User: The target is nucleoside diphosphate kinase from Herpetosiphon aurantiacus.

Target sequence: MEKSLIILKPDAVQRGLIGPILTRLEARGLKFIGIKLSQVSSELAHKHYGVHEGKPFFAGLVSYITSGPVLVVAVEGKDVIEIVRSTVGATNPVKAAPGTIRGDFGVNIGRNLIHASDSPENGDHEVALFFSSEELIRSERSVDQWITE

Starting minibinder: MFSKKEIGLIFDLLEEVYKEVAHRPEKERFARSAQLLYIFLFDGTPKEEIKDDFEEEDLQNIIKYLKRAYEIGIAKNLDKEAIEKVEELIKILQ

Co-folded model of the target and the binder:
Amino acid sequence: MEKSLIILKPDAVQRGLIGPILTRLEARGLKFIGIKLSQVSSELAHKHYGVHEGKPFFAGLVSYITSGPVLVVAVEGKDVIEIVRSTVGATNPVKAAPGTIRGDFGVNIGRNLIHASDSPENGDHEVALFFSSEELIRSERSVDQWITE
Amino acid sequence: MFSKKEIGLIFDLLEEVYKEVAHRPEKERFARSAQLLYIFLFDGTPKEEIKDDFEEEDLQNIIKYLKRAYEIGIAKNLDKEAIEKVEELIKILQ
Repeated sequence: MEKSLIILKPDAVQRGLIGPILTRLEARGLKFIGIKLSQVSSELAHKHYGVHEGKPFFAGLVSYITSGPVLVVAVEGKDVIEIVRSTVGATNPVKAAPGTIRGDFGVNIGRNLIHASDSPENGDHEVALFFSSEELIRSERSVDQWITE
Repeated sequence: MFSKKEIGLIFDLLEEVYKEVAHRPEKERFARSAQLLYIFLFDGTPKEEIKDDFEEEDLQNIIKYLKRAYEIGIAKNLDKEAIEKVEELIKILQ
């Protein structure tokens, strides 16, 4: 079982794309275990990006992710790292395939809508960074047999 | 894809380039180039796909600054693993 942290960045929230993006993720059959609207602190942004404070390019990244509310989502399941990332599309929205979140909704790398964990190890770390254990909710779904064999 | 440690090593070496340009108009072009590169690497883009995702002007600027970082690393005998990762990234982008 893998976990993925998904962040709808301030651009996605400001553009009113929470609904459309969540619909895409839910329609893949992903099991949501956490969803919250959040204001990312500077401290949390530093931990998430893993860069040293004070680097000249870092201030812009921190300023952006902290500039407004984000939606933080945790999903759990087999192969969810790859499933989420294929749904999100290429990092540069200009190069992202039609049918992906970035390909359908994005136009610029600096406003690429969404973050998704890149590995199972990073998924576990990132979910623990953004969610307490009490905020994660797991349940059996009656439809699970129709999503996976 | 590059690990978070490898990304850190690349950007530690790029900070040497920043020291050269910090008091020049070129500082802003460097900062943009470094930020774009970081976004791609942090997003976990597969190594073989990184080149395809950059616009040509941005790609050329990124390669220029990575090559300068490599030169400084060699000249100052800096961390060998950082130099090796910057060299690897240059080869991928060219």

Advisor: All structures and outcomes here come from computation, not experiment.

User: The first candidate combines Glu15Lys and Phe40Arg. Binder Glu15 forms a salt bridge with target Lys55, and Phe40 lies against target Thr91, Asn92 and Ile109. What happens?

Advisor: It scores level with the start, which remains the parent. Lys15 only grazes the target, and Arg40 keeps just Ile109. Neither original side chain seems essential, although neither is changed alone.

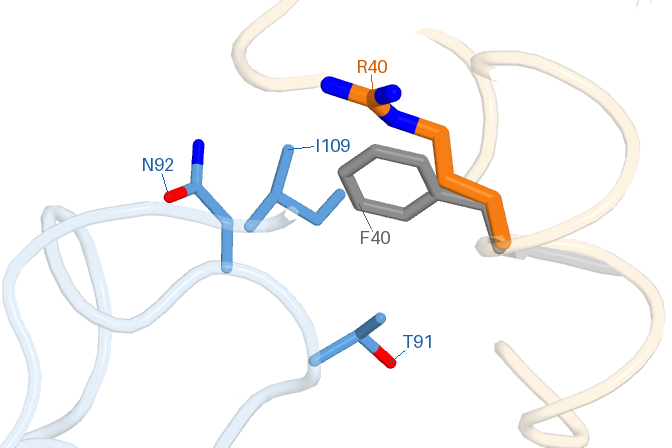
Phe40Arg beside target Thr91, Asn92 and Ile109, with the old side chain gray, the new one orange and target residues blue. Dashes in these pictures mark polar contacts in a single prediction; only those that persist from model to model count as bonds in the text.

User: What about Ala34Ser with Gly44Arg? Ala34 in helix 2 touches target Phe57, and loop residue Gly44 makes a backbone hydrogen bond to target Arg85.

Advisor: This candidate scores far below the parent. No reliable binding arrangement emerges, so contacts cannot explain the drop, and either substitution could be responsible.

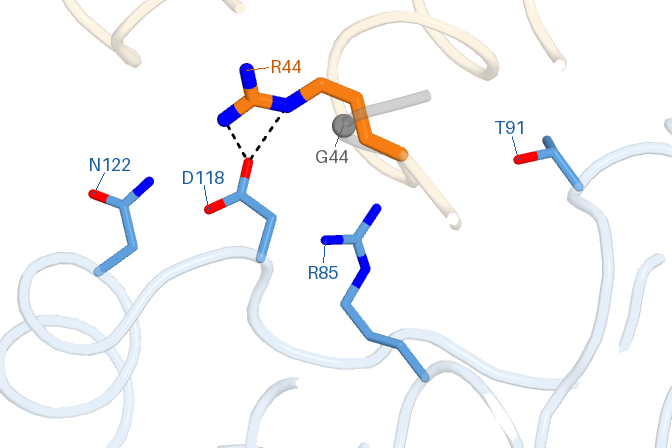
Gly44Arg near target Arg85, Thr91, Asp118 and Asn122.

User: Lys4 in helix 1 forms a salt bridge with target Glu126. How does Lys4Arg fare?

Advisor: It is predicted to boost binding and becomes the parent. Arg4 pairs with both Asp118 and Glu126 of the target and rests against Asn122. Its broad guanidinium group probably spans the two carboxylates better than lysine's single amine.

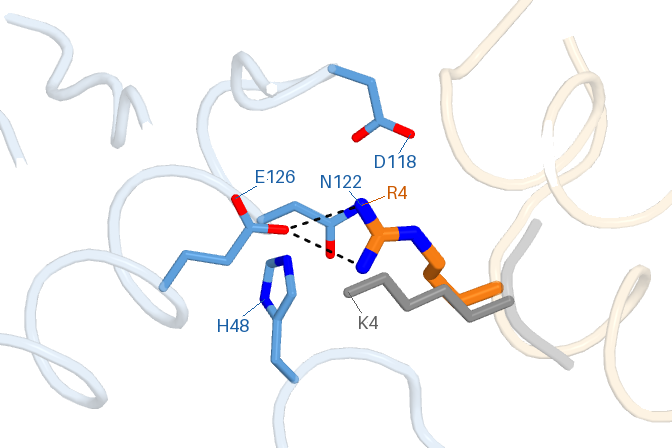
Lys4Arg with target Asp118, Asn122 and Glu126.

User: Next come Ile39Trp and Phe42Met in helix 2. Ile39 contacts target Leu61 and Ile109, while Phe42 meets target His48, Tyr49 and His115.

Advisor: The pair is predicted to destabilize the complex and is dropped. Trp39 touches target Leu61 and Gly110, but Met42 hardly reaches the target. Losing a ring among aromatic neighbors may be the cost, though tryptophan's bulk could also matter.

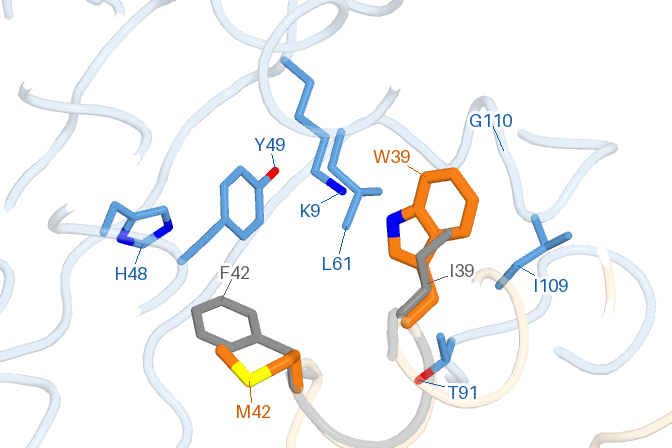
Ile39Trp and Phe42Met among target His48, Tyr49, Leu61, Ile109 and Gly110.

User: What does Arg4Ala do, given that Arg4 engages target Asp118, Glu126 and Asn122?

Advisor: The candidate is predicted to bind much more weakly, so Arg4 stays. Ala4 makes no lasting target contact, presumably because a methyl group has neither the reach nor the charge for this acidic patch.

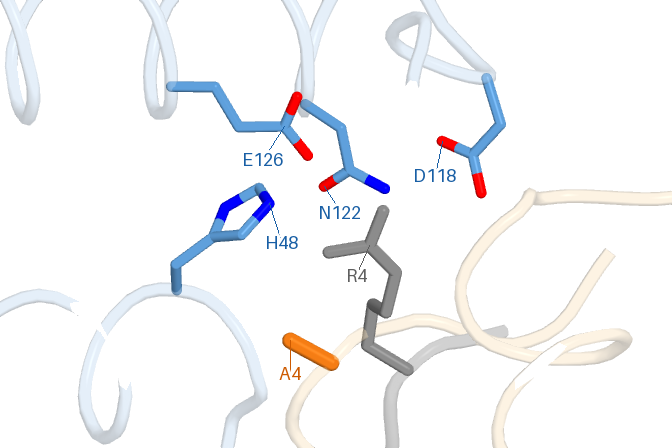
Arg4Ala near target Asp118, Asn122 and Glu126.

User: And Tyr38Phe in helix 2? Tyr38 hydrogen-bonds to the backbone of target Tyr49 and nestles against Tyr49, Phe58 and Leu61.

Advisor: It scores above the parent and is carried forward. Phe38 gives up the hydrogen bond, keeps those neighbors and adds target Val51. In this largely nonpolar site, the bond may not repay the cost of taking a hydroxyl out of water.

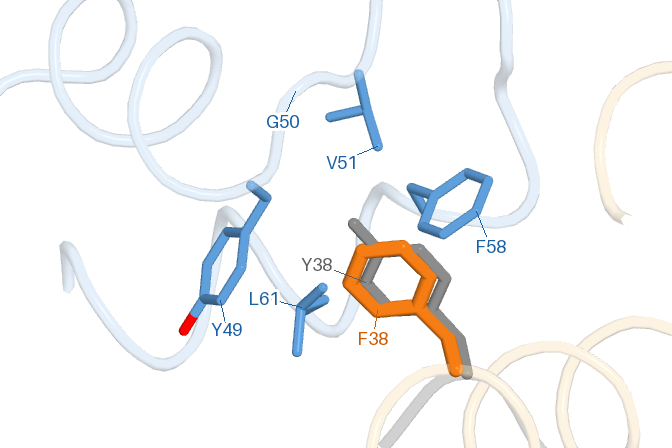
Tyr38Phe among target Tyr49, Val51, Phe58 and Leu61.

User: Arg4 still bridges target Asp118 and Glu126 and touches Asn122. What follows from Arg4Gln?

Advisor: It is predicted to diminish binding, and the parent stands. Gln4 trades those contacts for a hydrogen bond to the backbone of target His48. Together with alanine and lysine, this suggests that the site favors positive charge, best delivered by arginine.

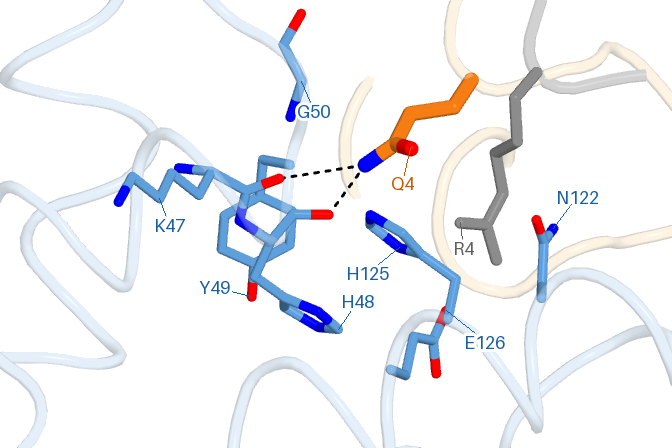
Arg4Gln with target His48, Asn122 and Glu126.

User: Tyr18 in helix 1 leans on target Pro56 and Phe57. How about Tyr18Phe?

Advisor: Predicted binding is essentially unchanged, so Tyr18 remains. Phe18 touches the same residues while nearby contacts shuffle, which suggests that the ring matters more than the hydroxyl.

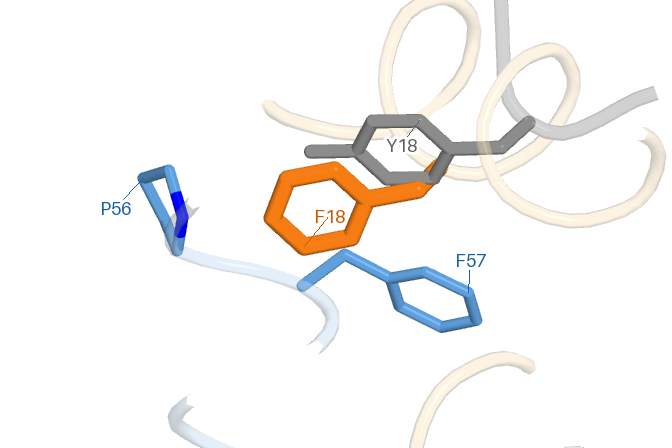
Tyr18Phe beside target Pro56 and Phe57.

User: Consider Thr45Ser with Asp52Asn. Loop residue Thr45 hydrogen-bonds to target Thr91, and Asp52 in helix 3 makes a backbone hydrogen bond to target Lys95.

Advisor: The candidate scores about the same as the parent and is not kept. Ser45 preserves the bond to Thr91, while Asn52 only brushes Lys95. A hydroxyl may be enough at position 45.

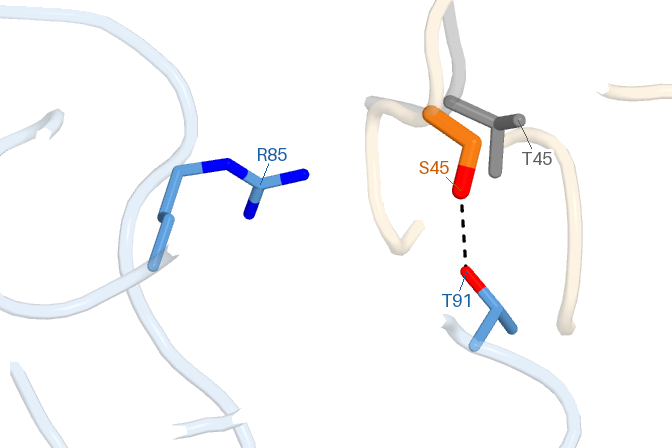
Thr45Ser near target Arg85 and Thr91.

User: What about Asp43Leu in helix 2? Asp43 forms a salt bridge with target Arg102, touches and hydrogen-bonds to Thr91, and makes a backbone hydrogen bond to Arg85.

Advisor: It is predicted to destabilize the complex severely, so Asp43 stays. The binder can no longer be placed with confidence. Leucine is similar in size but nonpolar, and probably leaves the target's charged and polar groups without a partner.

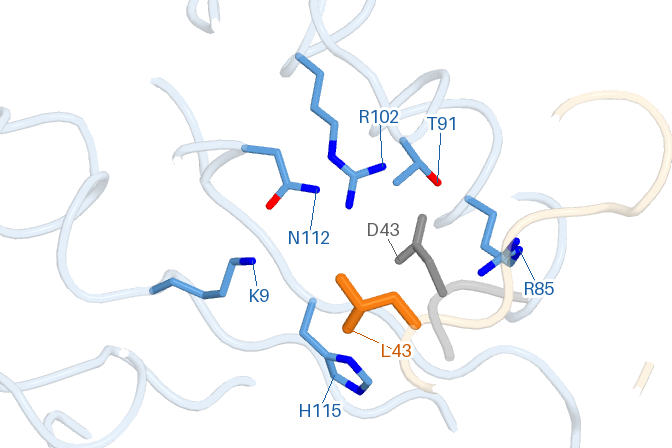
Asp43Leu among target Arg85, Thr91 and Arg102.

User: In the current parent, Ile39 sits against target Ile109. How does Ile39Val compare?

Advisor: It scores below the parent and is set aside. Val39 only skims target Thr91, Ile109 and Asn112. With one carbon fewer, it seems too short to pack well here.

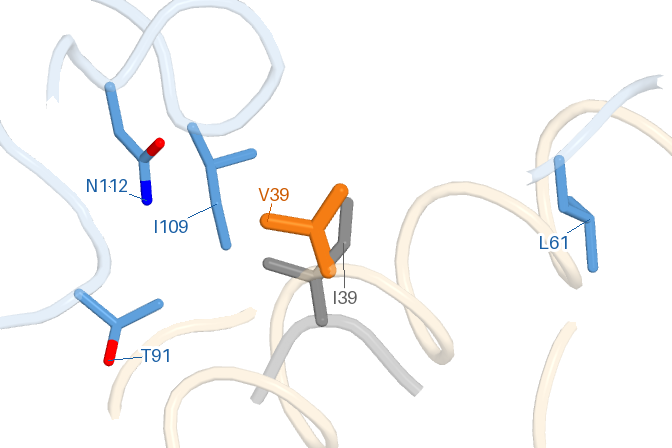
Ile39Val with target Leu61, Thr91, Ile109 and Asn112.

User: And Thr45Asn, at the residue that hydrogen-bonds to target Thr91?

Advisor: This candidate is predicted to bind more weakly, so Thr45 is retained. Asn45 loses the bond, and new contacts from binder Asp43 to target Lys9 and His115 do not make up the difference. Since serine keeps the bond, a short hydroxyl side chain probably fits better than an amide.

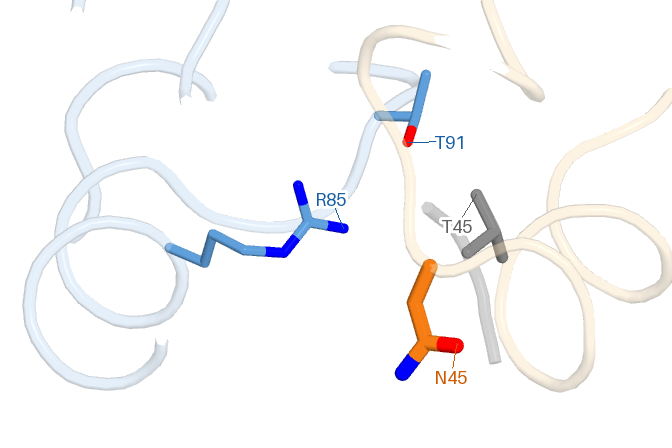
Thr45Asn beside target Arg85 and Thr91.

User: Next are Met1Lys and Asp53Gln. The N-terminal Met1 touches target Asp118, and Asp53 in helix 3 makes a backbone hydrogen bond to target Asn92.

Advisor: Together they are predicted to stabilize the complex, and both enter the parent. Lys1 adds a salt bridge with Asp118. Gln53 keeps the existing bond, adds one to the backbone of Asn92, and lies against target Asn92 and Lys95. Charge pairing, glutamine's longer reach or both could account for the gain.

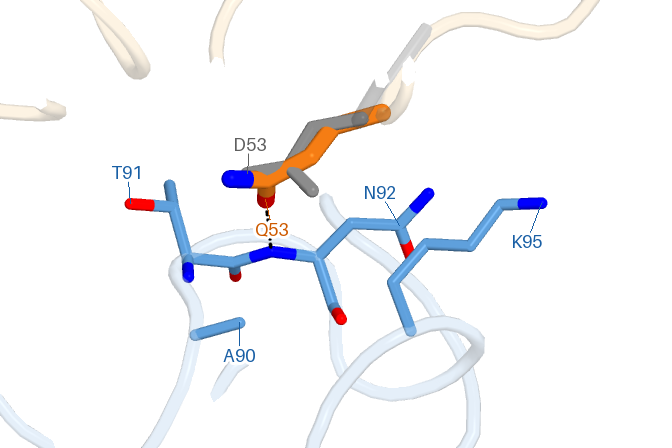
Asp53Gln near target Asn92 and Lys95.

User: Asp43 still engages target Arg85, Thr91 and Arg102. What does Asp43Tyr do?

Advisor: It is predicted to diminish binding and is not adopted. Tyr43 keeps the backbone bond to Arg85, hydrogen-bonds to target Lys9 and touches Thr91 and His115, but the Arg102 salt bridge disappears. As with leucine, the missing carboxylate is the likely cost.

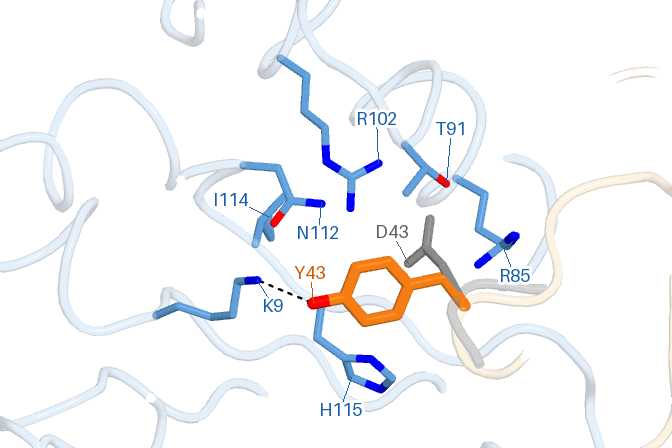
Asp43Tyr among target Lys9, Arg85, Thr91, Arg102 and His115.

User: How about Ala31Ile with Phe40Val, both in helix 2? Ala31 scarcely reaches target Phe57, while Phe40 covers target Thr91, Asn92 and Ile109.

Advisor: The candidate is predicted to bind more tightly and becomes the parent. Ile31 presses against Phe57, and binder Gln35 gains a hydrogen bond to that residue's backbone. Val40 makes only glancing contact. Better hydrophobic coverage of Phe57 is a plausible reason, but the two effects cannot be separated.

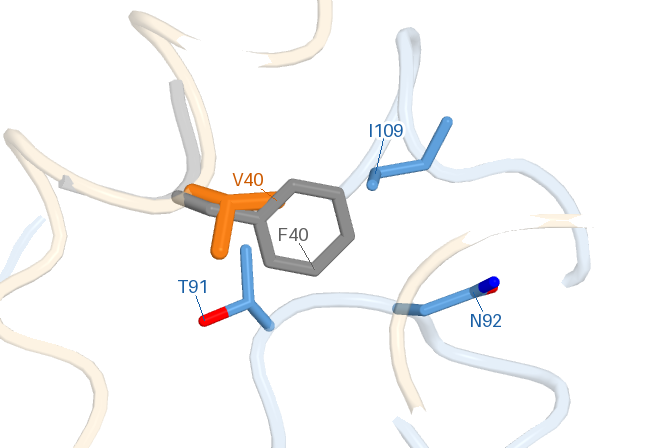
Phe40Val beside target Thr91, Asn92 and Ile109.

User: Gln53 now touches and hydrogen-bonds to target Asn92. What happens with Gln53Met?

Advisor: It scores on a par with the parent, so Gln53 stays. Met53 keeps the bond made by its own backbone and spreads over target Ala90, Thr91, Asn92 and Lys95. Wider packing may offset the lost side-chain hydrogen bond.

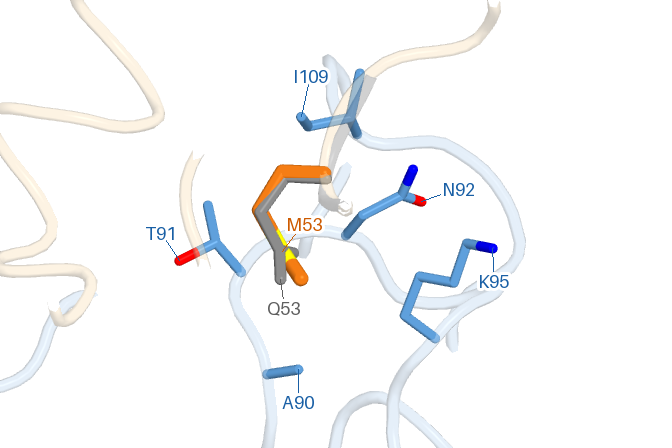
Gln53Met with target Ala90, Thr91, Asn92 and Lys95.

User: Which design ranks highest overall?

Advisor: The one carrying Met1Lys, Lys4Arg, Ala31Ile, Tyr38Phe, Phe40Val and Asp53Gln. It scores far above the start, and its interface is predicted with confidence.

Final sequence: KFSRKEIGLIFDLLEEVYKEVAHRPEKERFIRSAQLLFIVLFDGTPKEEIKDQFEEEDLQNIIKYLKRAYEIGIAKNLDKEAIEKVEELIKILQ

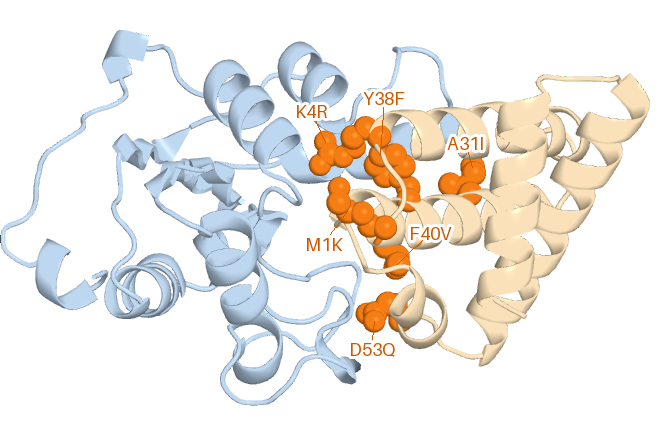
The final complex, with the target pale blue, the binder pale orange and side chains that differ from the start as orange spheres.

User: What does this target want from a binder?

Advisor: The predictions favor two charged anchors: arginine at binder position 4 for target Asp118 and Glu126, and aspartate at 43 for target Arg102 and Thr91. A small hydroxyl side chain at 45 supplies another bond to Thr91.

For packing, they favor phenylalanine at 38 against target Tyr49, Val51, Phe58 and Leu61, isoleucine at 39, and probably an aromatic ring at 42. Lysine at 1, isoleucine at 31 beside target Phe57, and glutamine at 53 show gains only in paired substitutions, and methionine serves about as well at 53. Position 40 appears tolerant, and 18 accepts tyrosine or phenylalanine.

They argue against neutralizing either anchor, shortening Ile39 or placing asparagine at 45, and against combining Ile39Trp with Phe42Met or Ala34Ser with Gly44Arg.